# Design review: a nanobody against a DUF3572 protein from Hyphomicrobiales

The starting design is a 123-residue nanobody (VHH) that lies across the helices of a DUF3572 domain-containing protein from Hyphomicrobiales and reaches its proline-rich C-terminal tail.

Target sequence: MPIKDRSSDRTPARVRAAADQLAITALSFLARDPERIGRFLADTGIGPGDLRSAASQSGFGAGVLAFLLSDESLLLEFTANEGFRPEDVSRAQDVLNPPFDPDAPAQREF

Starting design: EVQLVESGGGLVQAGGSLRLFCAASGFLFSISYMAWLRQAPGKRREWVATINSSGSTGYADSVKDRFTISRDNAKNTVSLQMNSLKPEDTAIYFCARVFQFFGGGEGIKVKYWGQGTQVTVSS

This is the structural model for those sequences.
């Protein structure tokens, strides 16, 4: 298949698709170990029975990357195993998960 | 070990300005999402401002256009410039390392937070 003009490699759709693919790779990495995927579900509040429905939601990939970024030793293992840099993962999260929306109710609690 | 140390708080007259600083250590700062939160006396803790790893920002409506969050990845610091201060801004301000699962305010979790710095705005 011929390779087209490189200008299309920077489109928002291509950037988002690459970020989505990285999130899929990250989920597959976590899923190889029941303890890791279990911690992901616990940290995100996703019940084991809700995983399929959560996985089809548009924000799910960003959540996988957020989990990975929150555990630095796991992040470094993932990036070493899969041939990425930590910055690649954080960039992908930035693409998939915009910053906190200040127009949401300001009284959200922790 | 993770440390977040806030500084720059104090007493200031209404209409005045103050700049808060947060020194971070013990984690990969350059890839972290950071935030400022605050807690006024007798009130629940609330979000003030967020900044992602690439420098994109978000603000609570109550501080929009008056406060500016920024980061310096070379110095591992987060700052909050607070202008046009009001008595309602009186609170303890906390620097936090956060991660965001689903965008907006949903799924945001504080991983670490500091001891806080007091800001008091007198009328």
């Amino acid at each position: 298949m011929p390779i087209k003009d490189r200008s299309s490699d920077r489109t928002p759709a291509r950037v988002r698709a690459a970020a989505d693919q990285l999130a899929i790779t990250a989920l597959s990495f976590l899923a190889r170990d029941p303890e890791r995927i279990g911690r992901f579900l616990a940290d995100t509040g996703i019940g084991p029975g809700d995983l399929r429905s959560a996985a089809s939601q548009s924000g799910f990939g960003a959540g996988v990357l957020a989990f990975l970024l929150s555990d630095e030793s796991l992040l470094l293992e993932f990036t070493a195993n899969e041939g990425f840099r930590p910055e690649d993962v954080s960039r992908a999260q930035d693409v998939l998960n915009p910053p906190f929306d200040p127009d949401a109710p300001a009284q959200r609690e922790f | 070990e993770v440390q977040l140390v806030e500084s720059g708080g104090g007493l200031v007259q209404a209409g005045g300005s103050l700049r808060l600083f947060c020194a971070a250590s013990g984690f990969l700062f350059s890839i972290s999402y950071m935030a400022w939160l605050r807690q006024a006396p007798g009130k629940r803790r609330e979000w003030v401002a967020t900044i992602n790893s690439s420098g994109s920002t978000g603000y609570a409506d109550s501080v929009k256009d008056r406060f500016t969050i920024s980061r310096d990845n070379a110095k591992n610091t987060v700052s909050l410039q607070m202008n046009s201060l009001k008595p309602e801004d009186t609170a303890i301000y906390f620097c936090a390392r956060v991660f965001q699962f689903f965008g907006g305010g949903e799924g945001i979790k504080v991983k670490y937070w500091g001891q806080g710095t007091q800001v008091t705005v007198s009328s």

The structures here are predictions, and every verdict on binding is computed from their interfaces, not measured. Numbering is sequential along each chain, with no antibody scheme, and residues belong to the binder unless marked as the target's.

In CDR1, L28 meets target E72, I31 rests on target L69, P86 and S90, and Y33 reaches target Q93, D94 and N97. CDR2 gathers N52, S53 and S54 around target D94. In CDR3, R97 forms a salt bridge with target E72, while F99, F101 and F102 cover a surface that includes target T44, G59, G63 and S70. W47, T50 and I108 surround target F100 in the tail.

Each variant is built on and compared with the template, meaning the best design so far, which at first is the starting design.

## CDR2 and CDR3 on the helices and the base of the tail

The first variant is T57Y+F101I. T57 only grazes target P99, whereas F101 lies against target T44 and G63 and shares a backbone hydrogen bond with the latter. The result is a predicted loss. The model cannot place this variant reliably, so although a missing aromatic ring is a plausible cause, neither substitution can be singled out.

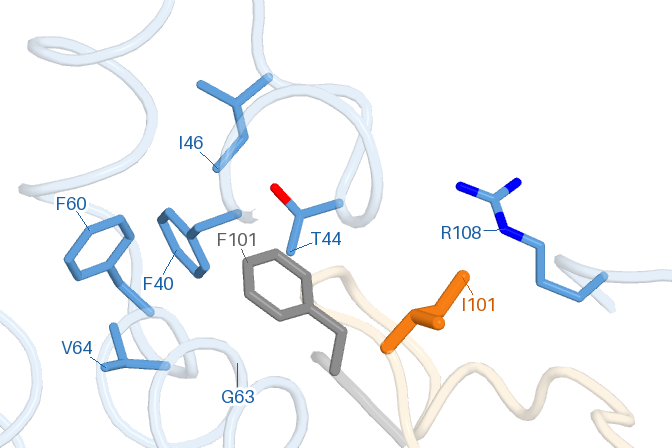
F101I is shown with the old side chain in gray, the new one in orange, and target residues including T44, F60 and G63 in blue. The close-ups each come from a single predicted structure, whose polar contacts are dashed; only those that persist from model to model count as bonds in the text.

Y33S+N52Y changes two neighbors of target D94: Y33 hydrogen-bonds to it and N52 rests against it. The calculation strongly disfavors the pair, and no dependable pose emerges. Removing one ring and adding another nearby may distort the surface that receives the aspartate.

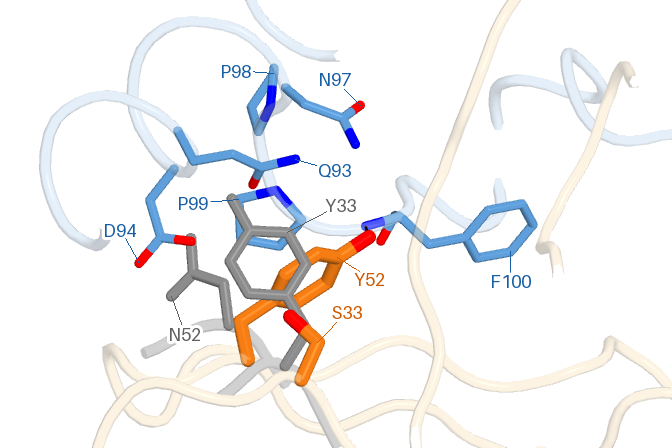
N52Y and Y33S appear beside target Q93, D94 and N97.

Q100N shortens a residue that leans on target N97 and bonds to it through its own backbone. Predicted binding is essentially unchanged, and the starting design remains the template. N100 still touches and hydrogen-bonds to target N97, and its backbone bonds to target Q93, so the shorter amide appears to do much the same job.

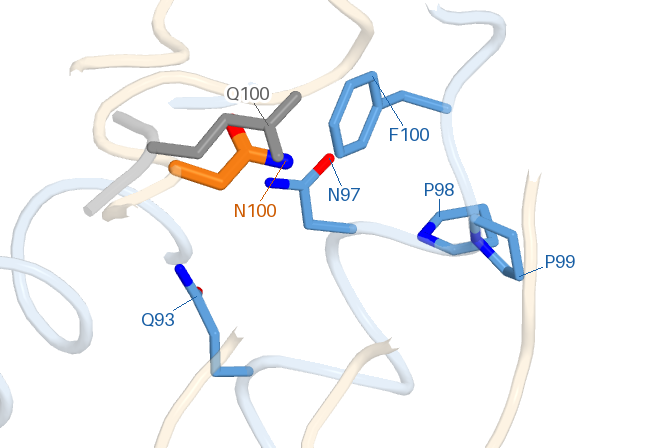
Q100N is drawn with target Q93, N97 and P98.

S56N puts an amide where serine touches target P99. This is a predicted gain, and the variant becomes the template. N56 keeps the proline contact. Elsewhere, S53 gains a hydrogen bond to target S90 and F102 reaches target F110, while Y33 loses its bond to the backbone of target N97. The benefit may come from these adjustments, since the contact at position 56 does not explain it.

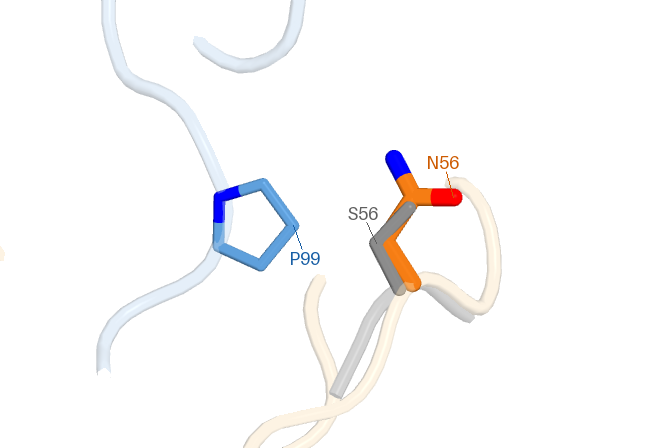
S56N sits next to target P99.

S53T+F101W enlarges two interface residues. In the template, S53 hydrogen-bonds to target S90 and D94, and F101 lies on target A66 and F67 with a backbone bond to target G63. Together the substitutions are expected to hurt. The binder shifts, T53 keeps only the bond to target D94, and W101 merely brushes target D43. The indole may be too large for this patch, though the lost serine bond could also matter.

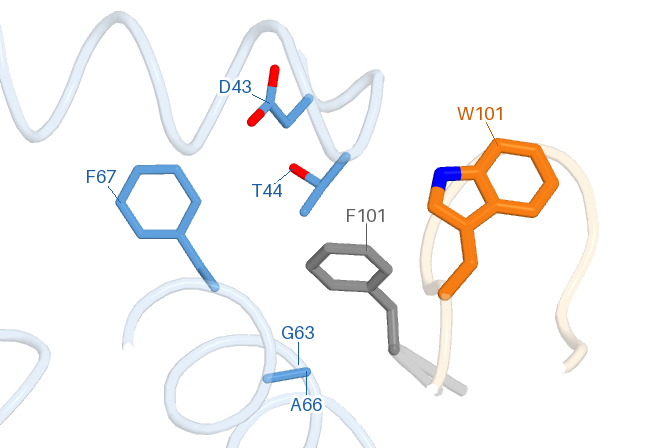
F101W is shown among target D43, G63, A66 and F67.

S54K+R97E alters the partners of two acidic residues: S54 bonds to target D94 through both backbone and side chain, and R97 pairs with target E72. A large predicted loss follows, with no trustworthy pose. Glutamate would plausibly repel target E72, and lysine, despite its complementary charge, may be too long to reproduce the close bonds of serine.

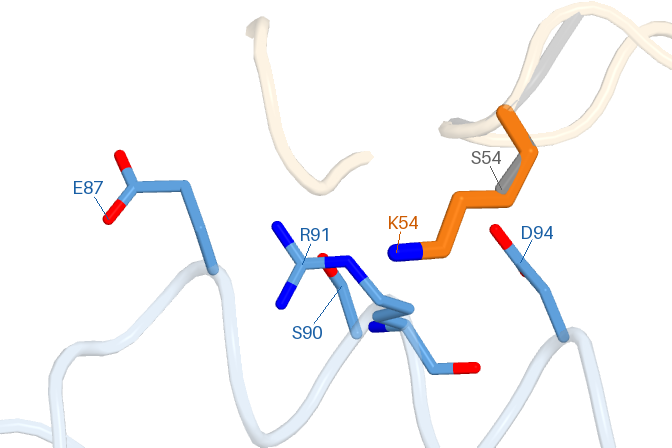
S54K, with the variant laid onto the earlier design's pose, is shown near target E87, S90, R91 and D94.

S54H+R97H places histidine at those same contacts with target D94 and E72. This too is strongly disfavored by the calculation, and the placement is again uncertain. No negative charge is added here, which suggests that repulsion is not needed for a loss and that giving up one or both original side chains is enough.

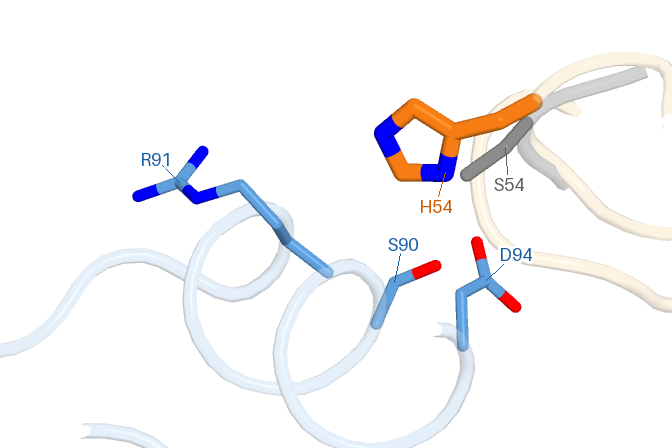
S54H appears with target S90, R91 and D94.

F99G+E106D trims two CDR3 residues, with F99 covering target L69 and S70 and E106 touching target A106. The pair is expected to hurt badly. Neither new residue holds a steady contact, and N56 leaves target P99. Glycine removes a broad nonpolar surface and loosens the loop, a likely cost, although E106D is not tested separately.

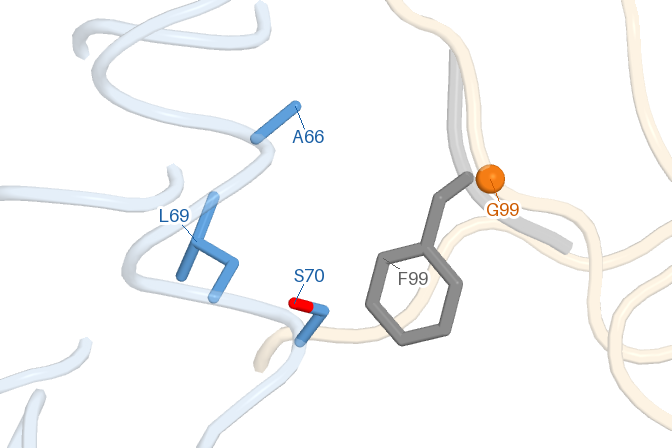
F99G is drawn against target A66, L69 and S70.

## CDR1 beside target E72 and Q93

L28I+Y33I brings two isoleucines into CDR1. L28 touches target E72 and bonds to it through the backbone, while Y33 has no stable contact in this template. The calculation favors the variant, and both substitutions join S56N in the template. I28 keeps the old contacts and adds target L76, I33 just skims target Q93, and S53 gains a backbone bond to target D94. Better nonpolar packing at 28 or more room for CDR2 beside 33 could be responsible.

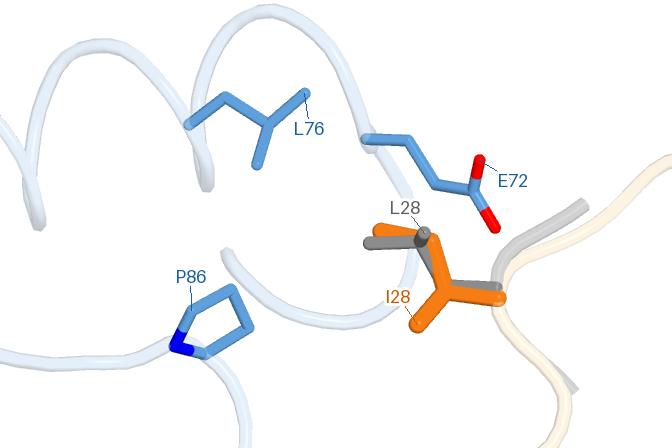
L28I is shown with target E72, L76 and P86.

## CDR3 along the tail

Q100N returns on the new template, where Q100 hydrogen-bonds to target Q93, N97 and the backbone of P98, and also touches target F100. The calculation has no real preference, so the template stands. N100 retains its backbone bonds to target Q93 and N97 but loses the side-chain bonds, which suggests that those contribute little.

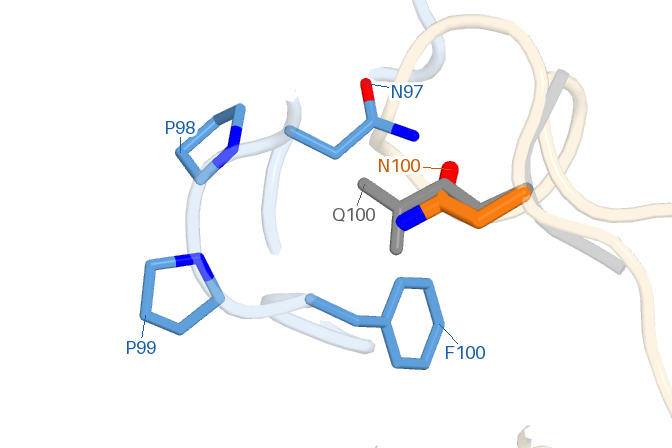
Q100N lies alongside target N97, P98, P99 and F100.

Q100N+I108W combines that shortening beside target N97 with a larger residue at 108, where isoleucine touches target F100. The combination is expected to help and is carried forward as the template. In a shifted pose, W108 lies against both target N97 and F100, N100 makes only glancing contacts, and framework residues L37 and W47 engage target A106 and A104, respectively. Since Q100N alone is neutral, the tryptophan probably supplies the gain, its broad ring covering more of the tail.

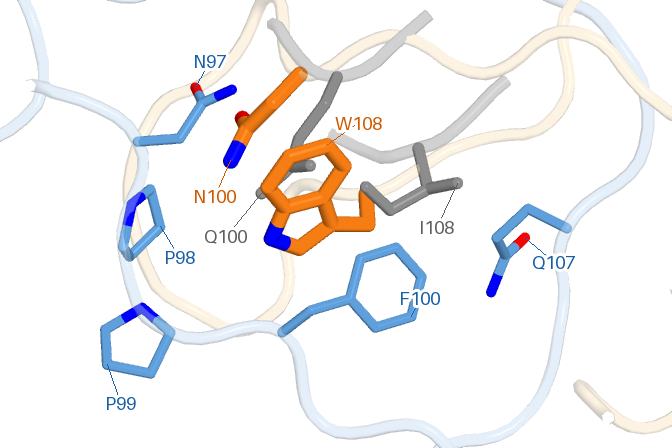
Q100N and I108W are shown with target N97, F100 and Q107.

W108L changes only the residue that now spans target N97 and F100. The outcome is a predicted loss. L108 reaches target F100 alone, the pose moves, and those framework contacts with target A104 and A106 are lost. This single substitution supports the idea that a smaller aliphatic side chain cannot hold the tail as the indole does.

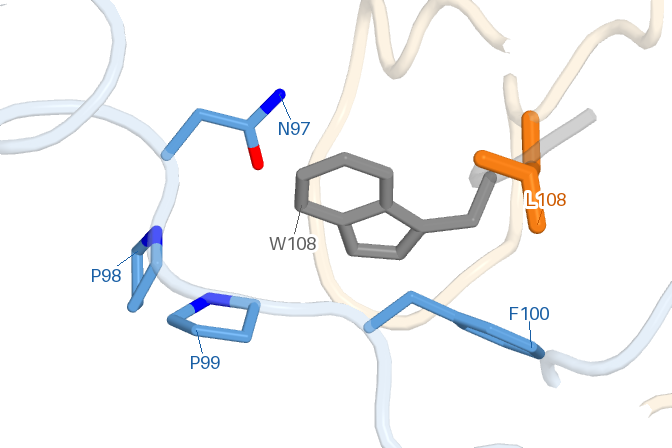
W108L is drawn beside target N97, P98, P99 and F100.

## Around target D94, P86 and F100

F27K+N52H replaces F27, which scarcely reaches target E72, and N52, which rests on target D94. The calculation disfavors this variant by a wide margin. K27 makes a backbone bond to target E72 and touches target L76, and H52 bonds to target D94 and touches target P99. However, the binder shifts, separating S30 from target E87 and I31 from target L69. The new local contacts may come at the expense of the overall fit.

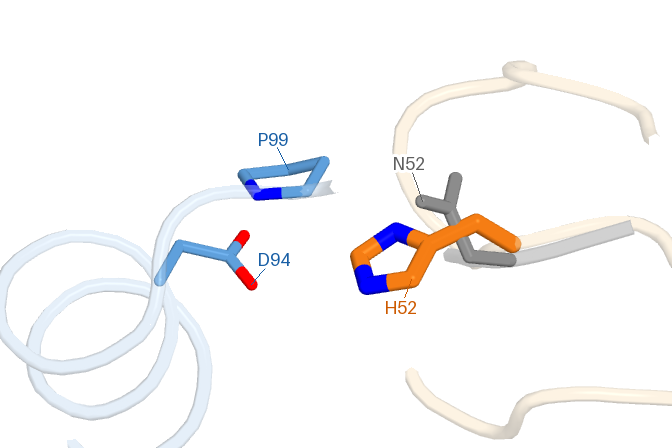
N52H, with the old binder laid onto the new pose, appears near target D94 and P99.

In I33E+W108V, the outgoing isoleucine lightly touches target Q93, D94 and N97, and the tryptophan covers target N97 and F100. These substitutions are expected to hurt. E33 puts a negative charge close to target D94, and V108 retains only target F100. Charge repulsion and reduced coverage of the tail are both reasonable explanations.

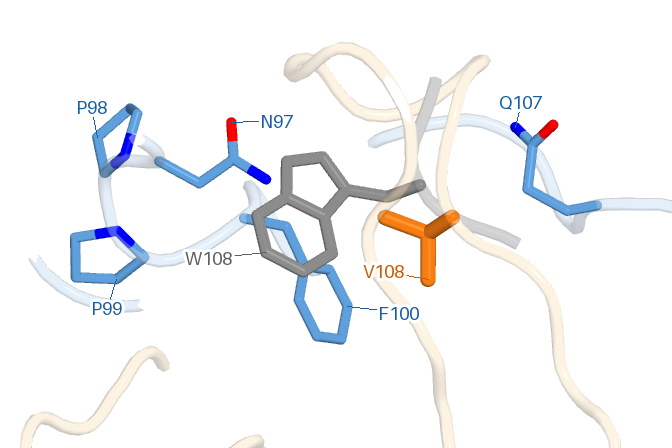
W108V is shown with target N97, F100 and Q107.

I31V+W108V pairs the same replacement of tryptophan with a shortening of I31, which sits on target L69, P86 and S90. A predicted loss results. The pose shifts, but V31 keeps those partners and adds target E87, whereas V108 again lacks target N97. Given W108L, position 108 is the likelier cause, and the effect of V31 by itself remains open.

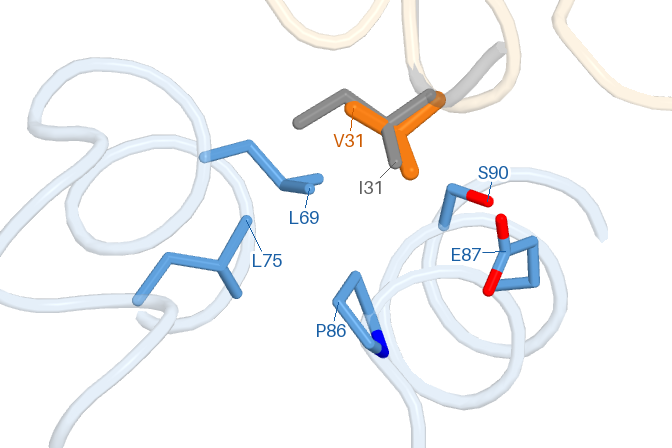
I31V appears among target L69, P86, E87 and S90.

I28L+I33Y restores the starting CDR1, at positions where I28 contacts target E72 and I33 lies loosely by target Q93, D94 and N97. The predicted loss is large. Yet L28 makes the same contacts as I28, and Y33 adds packing and a hydrogen bond to target D94. Meanwhile, the bonds from S30 to target E87 and from S53 to target S90 disappear, so the tyrosine may unsettle its neighbors. The result agrees with the earlier preference for the isoleucine pair, without separating its members.

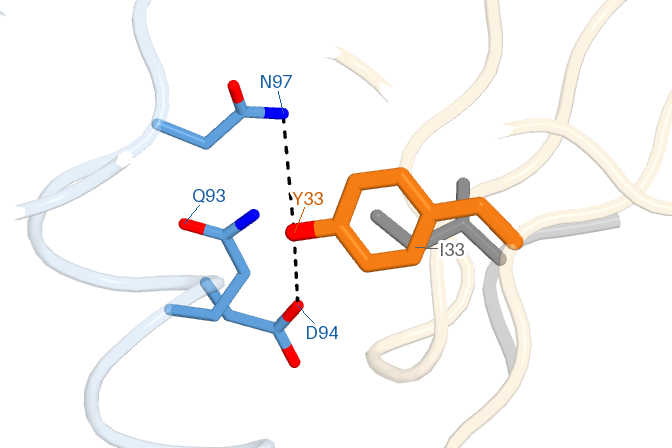
I33Y is drawn with target Q93, D94 and N97.

G105M+W108H changes a glycine that skims target P98 and P99, along with the tryptophan on target N97 and F100. The variant is disfavored by the calculation. M105 finds no lasting partner, H108 touches only target F100, and the pose shifts. Histidine shows the same pattern as leucine and valine, suggesting that a small aromatic ring is not enough, though losing the flexible glycine may contribute.

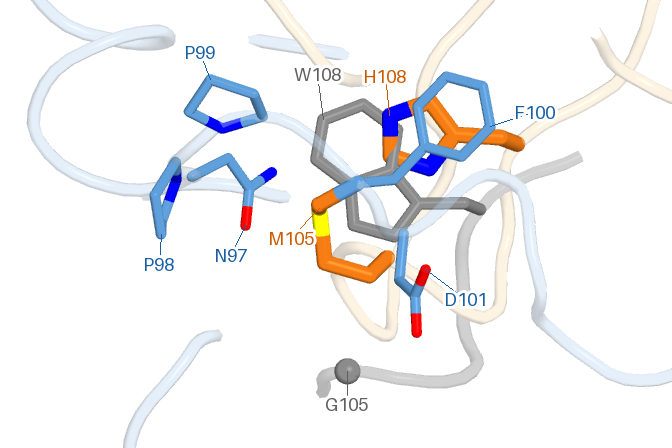
W108H and G105M are shown along the target's tail from N97 to D101.

S53T+Y112A involves one residue that hydrogen-bonds to target S90 and D94 and another, Y112, with no persistent target contact. It is expected to hurt considerably. The binder moves, and T53 keeps a side-chain bond to target D94 but loses the backbone bond and the bond to target S90. The added methyl group may crowd this site, as in the earlier threonine variant, while removing Y112 could weaken the support of CDR3.

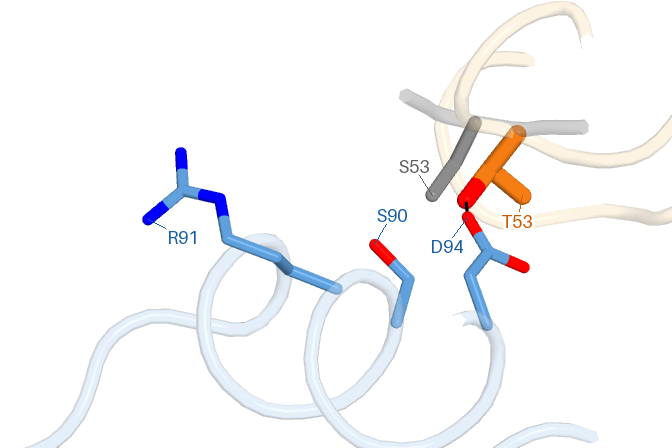
S53T sits beside target S90, R91 and D94.

N52T introduces a branched hydroxyl side chain where asparagine leans on target D94. The calculation disfavors it. T52 keeps that contact and even adds a hydrogen bond, but L37, W47 and W113 lose their packing against target A106, A104 and R108, respectively. The local contacts do not explain the result, which may reflect a looser hold on the tail.

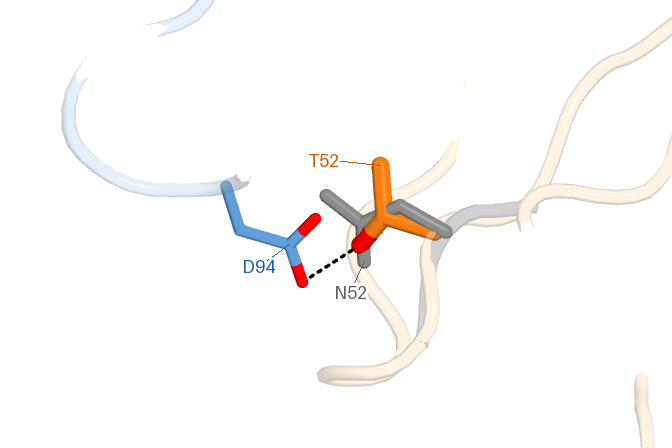
N52T is shown next to target D94.

## The whole interface

The best design overall is the template established by Q100N+I108W. It carries L28I+Y33I+S56N+Q100N+I108W and shows a large predicted gain over the start, with a confidently modelled interface.

Final design: EVQLVESGGGLVQAGGSLRLFCAASGFIFSISIMAWLRQAPGKRREWVATINSSGNTGYADSVKDRFTISRDNAKNTVSLQMNSLKPEDTAIYFCARVFNFFGGGEGWKVKYWGQGTQVTVSS

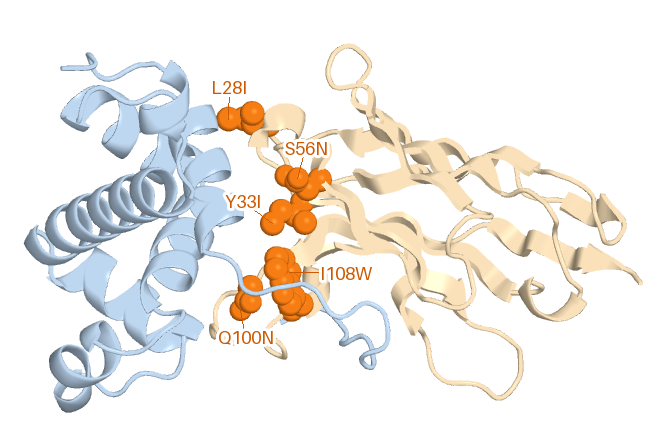
The whole final complex is shown with the target in pale blue, the binder in pale orange, and side chains that differ from the start as orange spheres.

On the helices, the predictions favor small polar residues around target D94, with serines at 53 and 54 supplying hydrogen bonds and asparagine at 52 packing alongside. Asparagine is also preferred to serine at 56. In CDR1 they favor the isoleucine pair at 28 and 33, with I31 providing a nonpolar contact on target L69 and P86. Phenylalanines at 99, 101 and 102 cover the patch formed by target T44, A66, F67 and S70, and also meet target F110. R97 is worth retaining, although it is only changed together with S54, and in the final model it bonds to the backbone of target L69 without the salt bridge.

Along the tail, the clearest predicted preference is tryptophan at 108, spanning target N97 and F100, with W47 and T50 also against target F100 and L37 on target A106. Position 100 accepts either amide where the two are compared directly.

The calculations argue against smaller residues at 108 and threonine at 52. On the less direct evidence of paired substitutions, they also discourage added bulk at 52 to 54, an acid or a return to tyrosine at 33, and replacing F99 or F101. An extra hydrogen bond to target D94 is a poor guide by itself, since several disfavored variants gain one while giving up contacts elsewhere.